# Shaping a minibinder for an archaeal DNA repair protein

The binder covers a patch of helices and loops on an archaeal methylated-DNA--[protein]-cysteine S-methyltransferase. Lysine, arginine and glutamate side chains share this surface with nonpolar groups and stretches of exposed backbone.

The target sequence, which may be one domain of the protein: MSELVYNSPVGPLIISIHNQKVVGIKWETVASPKKGADKFQLDSFADETIKQLDNYFSGKTNSLGIKVQMQGTQFQKNVWKSLMRIPLGETRTYSDIAFEIGRPKAYRAVGSACARNKIPVIIPCHRVVGKNNVTGWSGNPGAKEWLLEHEKKNSFRE

The starting minibinder, 79 residues long: DDDEDEFFSVRLPRNIVPILVDALAKKIEEDPDVDPETRRLYVSLYLQLRKRPRKPYYIQLDKEDIEILIKLLEEALKQ

Structure prediction before any mutation:
């Protein structure tokens, strides 16, 4: 398993990679991890991941085609797969997701699954909204708002 | 394990979207034996596409979803 640090407009992201898949993203809240991860960032998957994030954050693309490894219960995976289908610049409610996965009463559990998303940004839990913008969000509150605004501005590109 | 986690950006041309929406609505209504995963895809696509974007629509789908989508489009275009 390797880590890379991606400097994004919403702060440094610690991206964990295993077997050519992203397995986690965390916001760095303090001094960056040791540079030991640099000697594991020589493969083409890490380079492609960086390239796609550069395109996303610069507004050059409206999608991310990065391989992920979803680890969780089958319910969580159903939720996270549904999130992947939400287009950039659009949002859904928790009830929308619950309906889509065949569990229309489970909107609170959908919120919990969104909050437990280990790969924010790529699995777009920020695109699910409710009465409180921070409900069902695993990152810092300012990042969710920034990502939504960023996508809104760039959804007019073609 | 490897293929199930890979998502692809799929471009849906504007003229295909209405055809697909009609086909999806029919499948959702007439679906006695469709497996749960395929039904989730149909519902997901229907909810996203019924607003019919004014420009090409991009959606992220895994390999299995793409195969299902191609089959659905082939059926819809045959009449």
């Amino acid at each position: 398993m390797s880590e890379l640090v991606y400097n994004s407009p919403v702060g440094p992201l610690i991206i964990s990679i295993h077997n050519q898949k992203v397995v986690g993203i965390k916001w760095e809240t303090v001094a960056s991890p040791k540079k030991g991860a640099d000697k594991f960032q020589l493969d083409s998957f890490a380079d492609e991941t960086i390239k796609q994030l550069d395109n996303y954050f610069s507004g050059k693309t409206n999608s991310l085609g990065i391989k992920v490894q979803m680890q969780g219960t089958q319910f969580q995976k159903n939720v996270w797969k549904s999130l992947m289908r939400i287009p950039l610049g659009e949002t859904r409610t928790y009830s929308d997701i619950a309906f889509e996965i065949g569990r229309p009463k489970a909107y609170r559990a959908v919120g919990s699954a969104c909050a437990r998303n280990k790969i924010p940004v790529i699995i777009p839990c920020h695109r699910v909204v409710g009465k409180n913008n921070v409900t069902g969000w695993s990152g810092n509150p300012g990042a969710k708002e920034w990502l939504l605004e960023h996508e809104k501005k760039n959804s007019f590109r073609e | 394990d490897d293929d199930e986690d890979e998502f692809f950006s799929v471009r849906l041309p504007r003229n295909i979207v209405p055809i697909l929406v009609d086909a999806l609505a029919k499948k959702i209504e007439e679906d006695p034996d469709v497996d749960p995963e395929t039904r989730r895809l149909y519902v997901s696509l229907y909810l996203q596409l019924r607003k019919r974007p004014r420009k090409p629509y991009y959606i992220q789908l895994d390999k299995e979803d793409i195969e299902i989508l191609i089959k659905l489009l082939e059926e819809a275009l045959k009449q």

The binder's second helix lies against the target helices carrying Lys81, Arg85 and Glu100. Its N-terminal loop runs beside target Val68, and its second strand reaches the target loops around Ser63 and Pro87.

All structures and binding effects described here are computed, and none is measured. Each variant makes one change to the best design so far, called the incumbent, and is compared with it.

## 1. Arg40Trp

Q: Arg40, in the binder's second helix, rests against target Asn78 and Ile101. What does Arg40Trp do?

A: The predicted effect is negative, so the starting design stays. The variant cannot be placed reliably on the target, leaving its contacts unknown. A rigid ring may fit this partly polar site less well than flexible arginine.

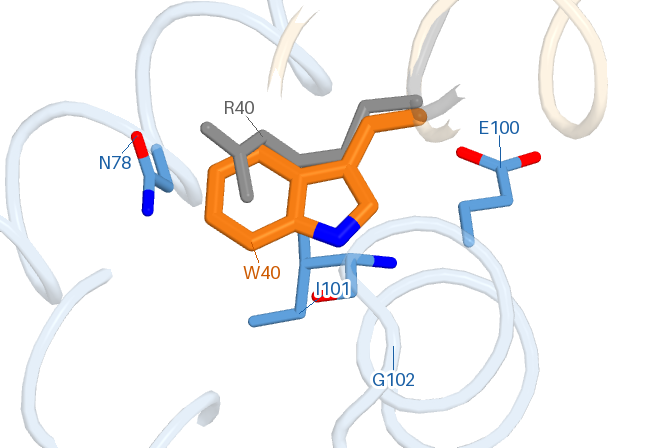
Arg40Trp, with the old side chain in gray, the new one in orange, and target Asn78, Glu100 and Ile101 in blue. In every panel, a dashed line is a polar contact in that particular model; the text counts only contacts that most of the models share.

## 2. Asp65Ala

Q: In the binder's third helix, Asp65 forms a salt bridge with target Arg85. How does Asp65Ala fare?

A: It has a negative predicted effect, and Asp65 is kept. No dependable model of the complex emerges, but alanine cannot form a salt bridge, a plausible source of the cost.

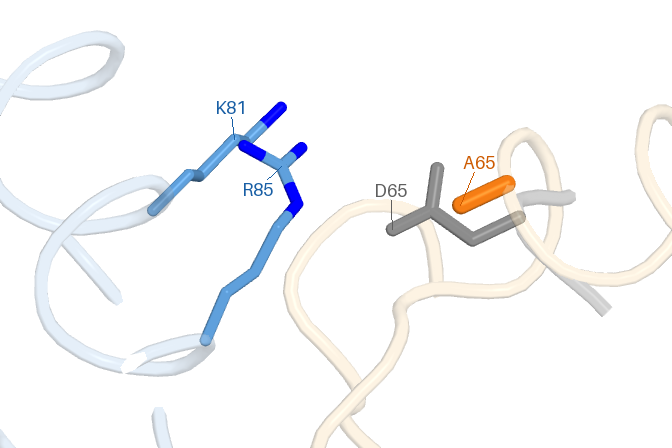
Asp65Ala beside target Lys81 and Arg85.

## 3. Gln60Asn

Q: Gln60, on the binder's second strand, touches target Ser63 and hydrogen-bonds to the backbone of target Leu64. What follows from shortening it with Gln60Asn?

A: The predicted effect is positive, and this variant becomes the incumbent. Asn60 hydrogen-bonds to the target backbone at Met84 and Ile86 and lies against target Arg85, while binder Val43 loses contact with target Glu100. Asparagine offers the same amide on a side chain one carbon shorter, a reach that seems to suit these new backbone partners.

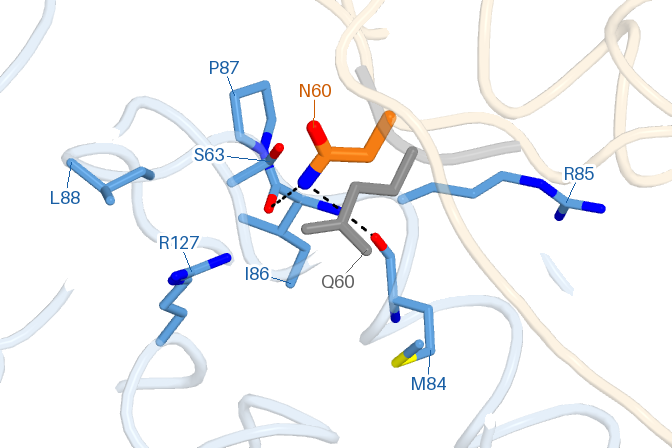
Gln60Asn with target Ser63, Met84, Arg85 and Ile86.

## 4. Phe7Met

Q: Phe7, in the binder's N-terminal loop, sits against target Lys81 and Met84. What happens with Phe7Met?

A: The prediction is strongly negative, and the incumbent stands. The variant's placement is too uncertain to show contacts. Both residues are nonpolar, so the broad, rigid face of the ring may be what methionine fails to replace.

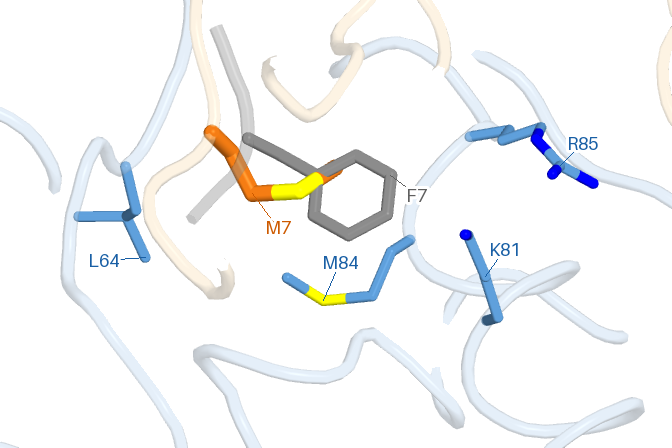
Phe7Met, with the variant laid onto the earlier design's pose, near target Lys81, Met84 and Arg85.

## 5. Asp5Val

Q: In the same binder loop, Asp5 makes a backbone-to-backbone hydrogen bond with target Val68 and touches target Met70. What comes of Asp5Val?

A: A strongly positive predicted effect makes this the incumbent, now carrying Asp5Val/Gln60Asn. Val5 keeps both contacts. In addition, binder Asp3 pairs its backbone with target Met70, and binder Phe7 reaches target Arg85. Valine is a nonpolar neighbor for methionine and favors an extended backbone, which may help the loop line up along the target.

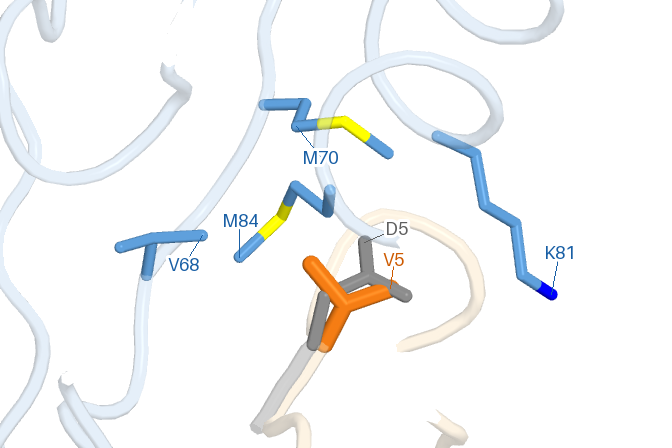
Asp5Val among target Val68, Met70, Lys81 and Met84.

## 6. Asp65Tyr

Q: Binder Asp65 still pairs with target Arg85. What does an aromatic side chain do there, in Asp65Tyr?

A: The predicted effect is strongly negative, and the change is dropped. Tyr65 leans on target Arg85 without a salt bridge. Binder Glu37, Leu41 and Gln48 also lose contacts with target Lys81, Arg85 and Pro87, respectively. Together with the alanine result, this suggests that the negative charge matters, and that extra bulk may disturb the surrounding interface.

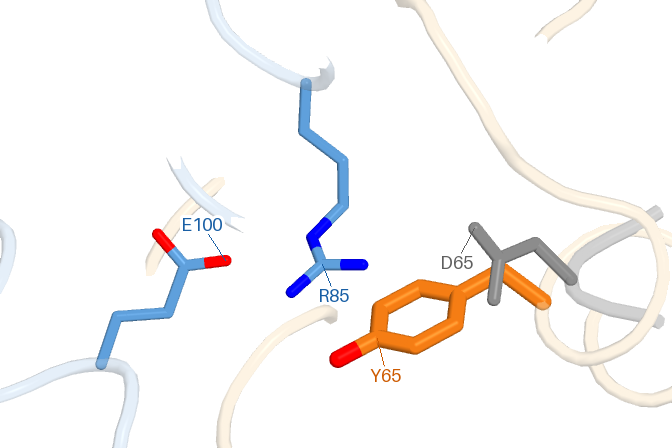
Asp65Tyr next to target Arg85 and Glu100.

## 7. Arg50Lys

Q: Arg50, in the binder's second helix, has no lasting contact with the target. How does Arg50Lys compare?

A: It is about neutral in the prediction, so Arg50 stays. Lysine finds no regular partner either, and keeping the charge at a position away from the target probably alters little.

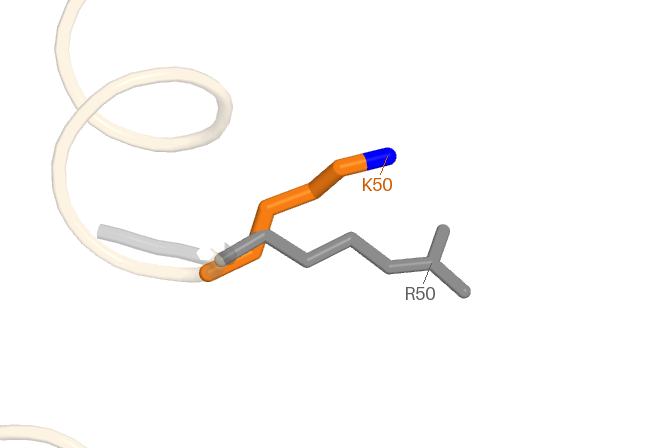
Arg50Lys, with no target residue close enough to be drawn.

## 8. Ser44Gln

Q: Ser44, also in the binder's second helix, touches and hydrogen-bonds to target Glu100. What is the result of Ser44Gln?

A: The predicted effect is positive, and the incumbent becomes Asp5Val/Ser44Gln/Gln60Asn. Gln44 touches and hydrogen-bonds to target Ser82, Arg85 and Glu100, and also bonds to the Ser82 backbone. Binder Ser9 gains contact with target Asn62 and a backbone hydrogen bond to target Ser63, while binder Val43 leaves target Phe99. The longer polar side chain probably helps by bridging two target helices.

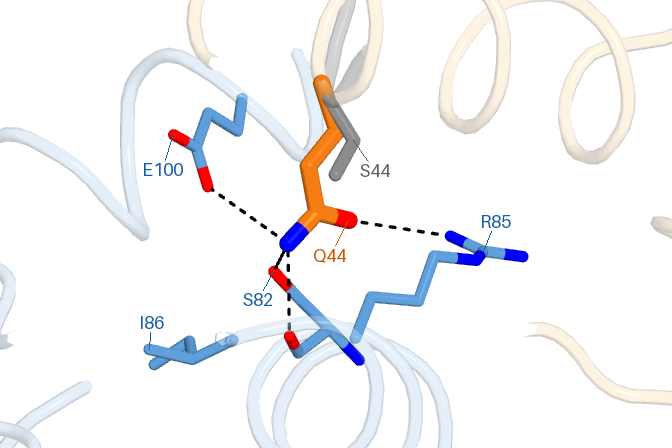
Ser44Gln with target Ser82, Arg85, Ile86 and Glu100.

## 9. Gln48Leu

Q: One helical turn along, binder Gln48 hydrogen-bonds to the backbone of target Arg85 and rests on target Pro87. Where does Gln48Leu lead?

A: To a strongly negative predicted effect, so Gln48 remains. Leucine only grazes target Arg85 and Arg92. Binder Gln44 gains a bond to the backbone of target Glu100, but binder Phe7 and Glu37 lose contacts with target Lys81. Leucine's side chain cannot hydrogen-bond, so the change likely removes an anchor for the helix.

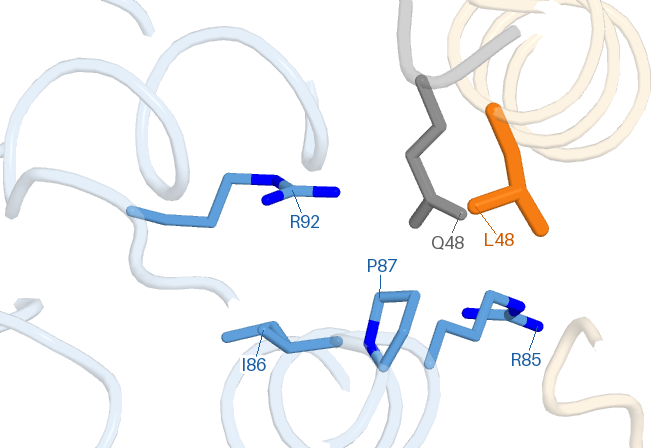
Gln48Leu near target Arg85, Pro87 and Arg92.

## 10. Asp3Gln

Q: Binder Asp3 pairs its backbone with target Met70, touches that residue and target Lys77, and forms a salt bridge with the lysine. What does Asp3Gln do?

A: The predicted effect is roughly neutral, and the incumbent is unchanged. Gln3 keeps only the backbone bond, and binder Ser9 loses its contacts. Meanwhile, binder Asp1 makes a backbone hydrogen bond to target Lys77, and binder Asp2 meets target Gln69 and Gln71. The end of the chain may be flexible enough to compensate.

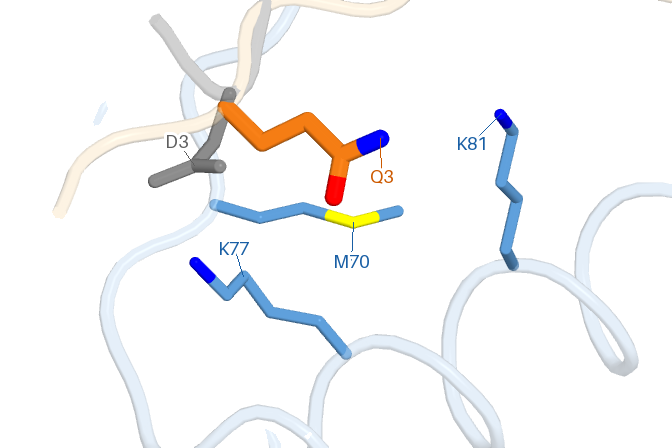
Asp3Gln beside target Met70, Lys77 and Lys81.

## 11. Arg11Asn

Q: On the binder's first strand, Arg11 forms a salt bridge with target Glu158. How does Arg11Asn turn out?

A: Its predicted effect is strongly negative, and arginine is retained. Asn11 has no persistent target contact, and nearby binder Ser9 parts from target Asn62 and Ser63. Asparagine presumably lacks both the reach and the charge to hold this edge of the interface.

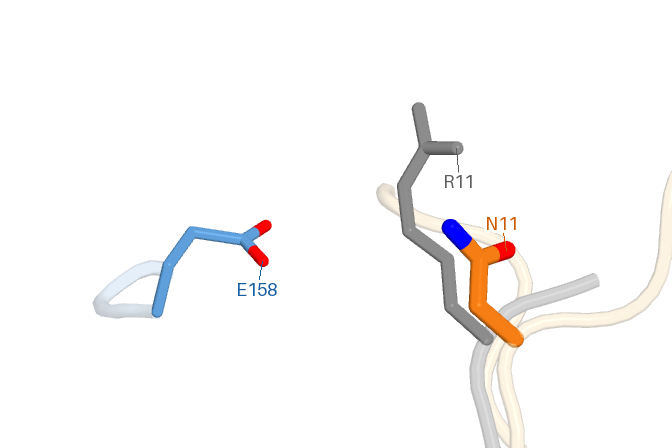
Arg11Asn with target Glu158.

## 12. Leu41Tyr

Q: Leu41, in the binder's second helix, lies against target Arg85. What happens with Leu41Tyr?

A: The change is set aside, with a strongly negative predicted effect. Tyr41 hardly meets target Arg85. Binder Asp62 gains a salt bridge to that arginine, but binder Glu37 loses its bridge to target Lys81, and binder Ser9 loses its contacts. The ring may fit poorly in leucine's space, rearranging the charged pairs around it.

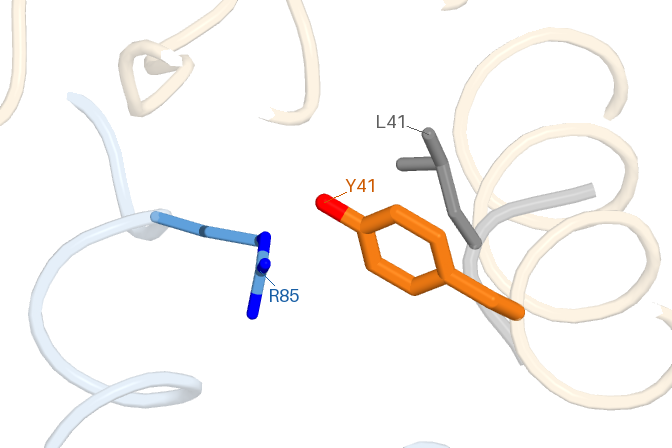
Leu41Tyr beside target Arg85, with the old binder laid onto the new pose.

## 13. Asp2Gln

Q: Asp2, near the binder's N-terminus, has no regular partner on the target. What comes of Asp2Gln?

A: The prediction is essentially neutral, and Asp2 stays. Gln2 finds no consistent partner either. Binder Ser9 loses its bond to target Ser63 and binder Pro56 its contact with target Glu158, apparently at little cost.

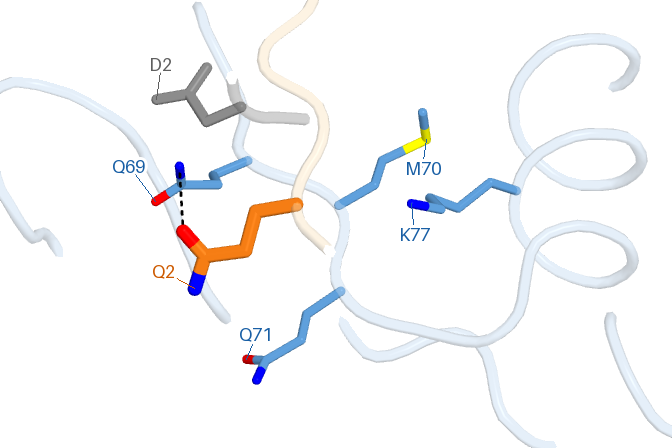
Asp2Gln near target Gln69, Met70, Gln71 and Lys77, with the old binder laid onto the new pose.

## 14. Gln44Gly

Q: Binder Gln44 hydrogen-bonds to target Ser82, Arg85 and Glu100. What follows when Gln44Gly removes the side chain?

A: The predicted effect is negative, so the incumbent holds. Gly44 merely brushes target Glu100. Binder Val43 regains contact with target Phe99 and Glu100, while binder Ser9 loses its partners. The missing hydrogen bonds are the likely cost, and glycine may also loosen the helix.

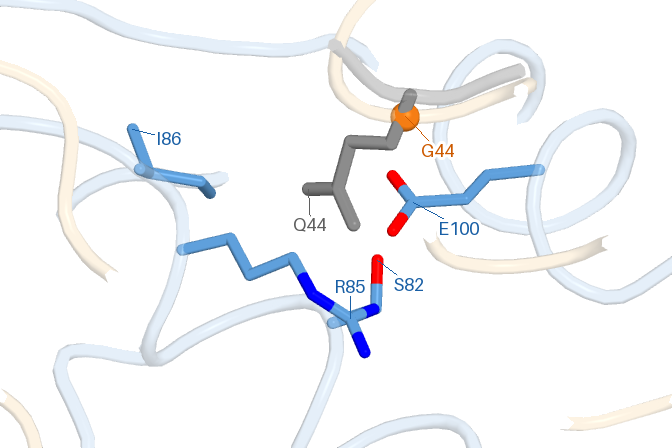
Gln44Gly among target Ser82, Arg85, Ile86 and Glu100.

## 15. Asp3Val

Q: Binder Asp3 has its backbone bond to target Met70 and its salt bridge to target Lys77. How does Asp3Val fare?

A: With a near-neutral predicted effect, it is not carried forward. Val3 keeps the backbone bond and still touches target Lys77, while binder Asp1 and Asp2 gain hydrogen bonds to target Lys77 and Gln69, respectively. Aspartate, glutamine and valine perform alike here, suggesting that the shared backbone pairing matters more than the side chain.

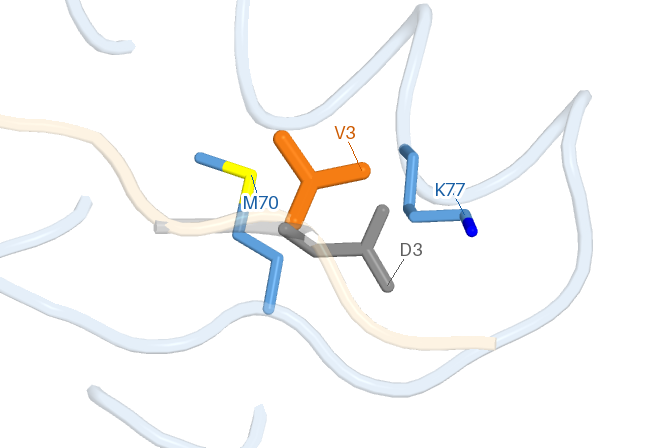
Asp3Val with target Met70 and Lys77.

## 16. Tyr57Gly

Q: Tyr57, on the binder's second strand, covers target Pro87 and Glu90 and hydrogen-bonds to the glutamate. What does Tyr57Gly do?

A: The predicted effect is strongly negative, and Tyr57 is kept. Glycine makes no stable target contact, and binder Phe7 and Ser9 lose contacts too, although binder Val5 and Asp62 gain ones with target Lys81 and Arg85, respectively. Losing the ring and its hydroxyl probably explains much of the drop, and glycine may weaken the strand as well.

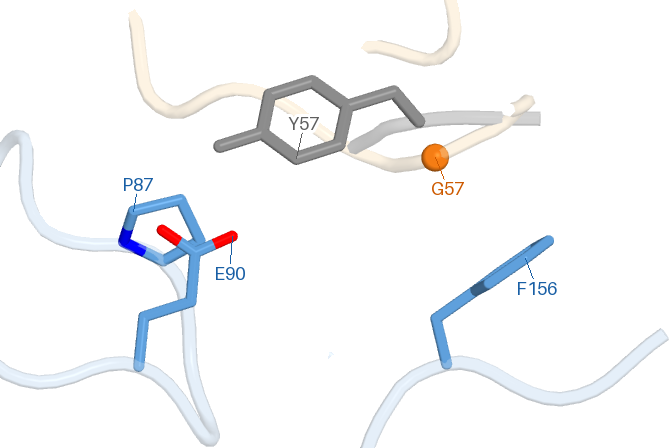
Tyr57Gly near target Pro87, Glu90 and Phe156.

## 17. Gln44Leu

Q: Binder Gln44 spans target Ser82, Arg85 and Glu100. How does a nonpolar side chain of similar size compare, in Gln44Leu?

A: It is strongly negative in the prediction, so glutamine stays. Leu44 touches only target Glu100, with no hydrogen bonds, and losses elsewhere include the salt bridge from binder Glu4 to target Lys21. Leucine fares worse than glycine, perhaps because it shields polar target groups from water without offering them a partner.

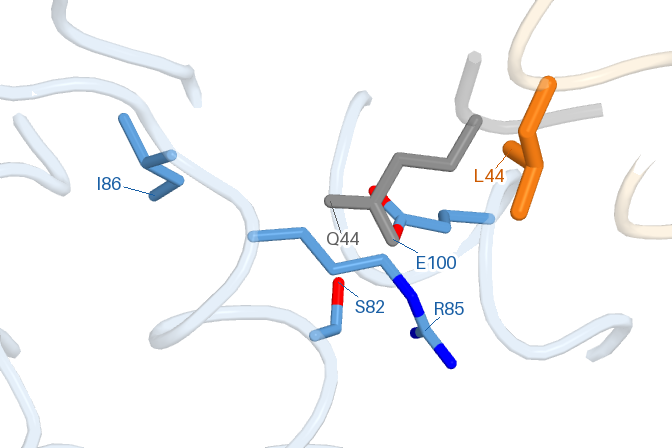
Gln44Leu beside target Ser82, Arg85, Ile86 and Glu100.

## 18. Leu41Lys

Q: Binder Leu41 rests against target Arg85. What is the result of Leu41Lys?

A: A strongly negative predicted effect leaves the incumbent in place. Lys41 holds no steady contact, and the binder's N-terminal loop changes partners, with Asp2 reaching target Gln74 and Lys81 and Asp3 no longer resting on target Lys77. Repulsion from target Arg85 is a plausible cause. Since tyrosine also fares poorly, the position seems to suit a moderately sized nonpolar residue.

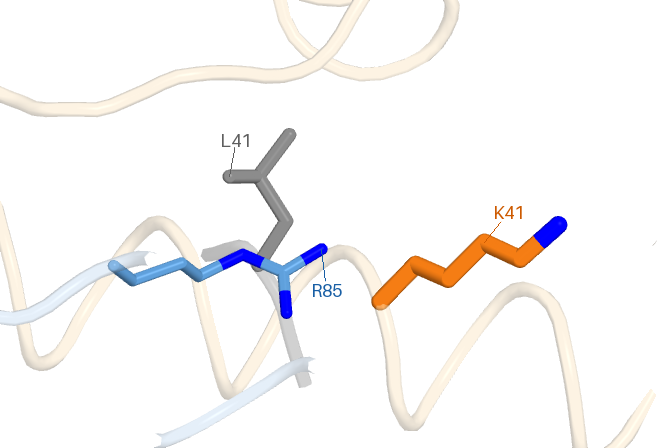
Leu41Lys next to target Arg85.

## The resulting design

The best design is Asp5Val/Ser44Gln/Gln60Asn, reached in variant 8. Relative to the start, its predicted effect is strongly positive, and its interface is modelled with confidence.

Its sequence: DDDEVEFFSVRLPRNIVPILVDALAKKIEEDPDVDPETRRLYVQLYLQLRKRPRKPYYINLDKEDIEILIKLLEEALKQ

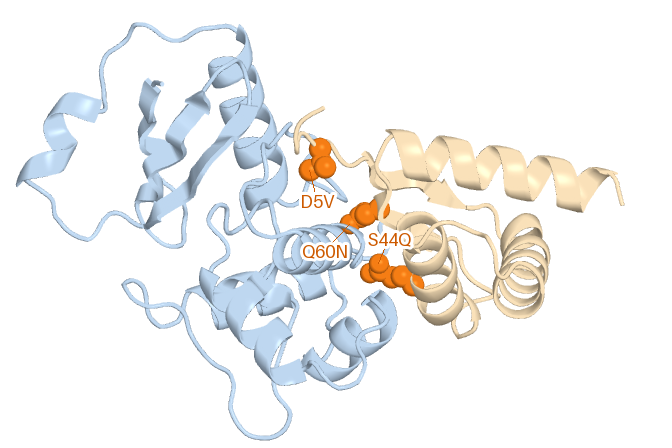
The whole final complex, with the target in pale blue, the binder in pale orange and the side chains that differ from the start as orange spheres.

## What this target wants from a binder

The predictions favor a binder that surrounds target Arg85 with complementary chemistry: an acidic side chain at binder position 65, leucine at 41 and an aromatic ring at 7. They also favor amides whose length matches nearby polar groups. Binder Gln44 links target Ser82, Arg85 and Glu100, while binder Gln48 and Asn60 bond to the target backbone from Met84 to Ile86.

Farther out, the favored binder has Tyr57 against target Pro87 and Glu90, and a long, positive Arg11 facing target Glu158. Its N-terminal loop pairs with the target backbone at Val68 and Met70, with valine preferred over aspartate at binder position 5. Binder positions 2, 3 and 50 tolerate the changes tried.

In the binder, the predictions argue against large aromatic rings at 40, 41 and 65, a positive charge at 41, methionine at 7, and leucine in place of the amides at 44 and 48. They also disfavor trimming the side chains at 11, 44, 57 and 65, each of which reaches a polar or charged partner on the target.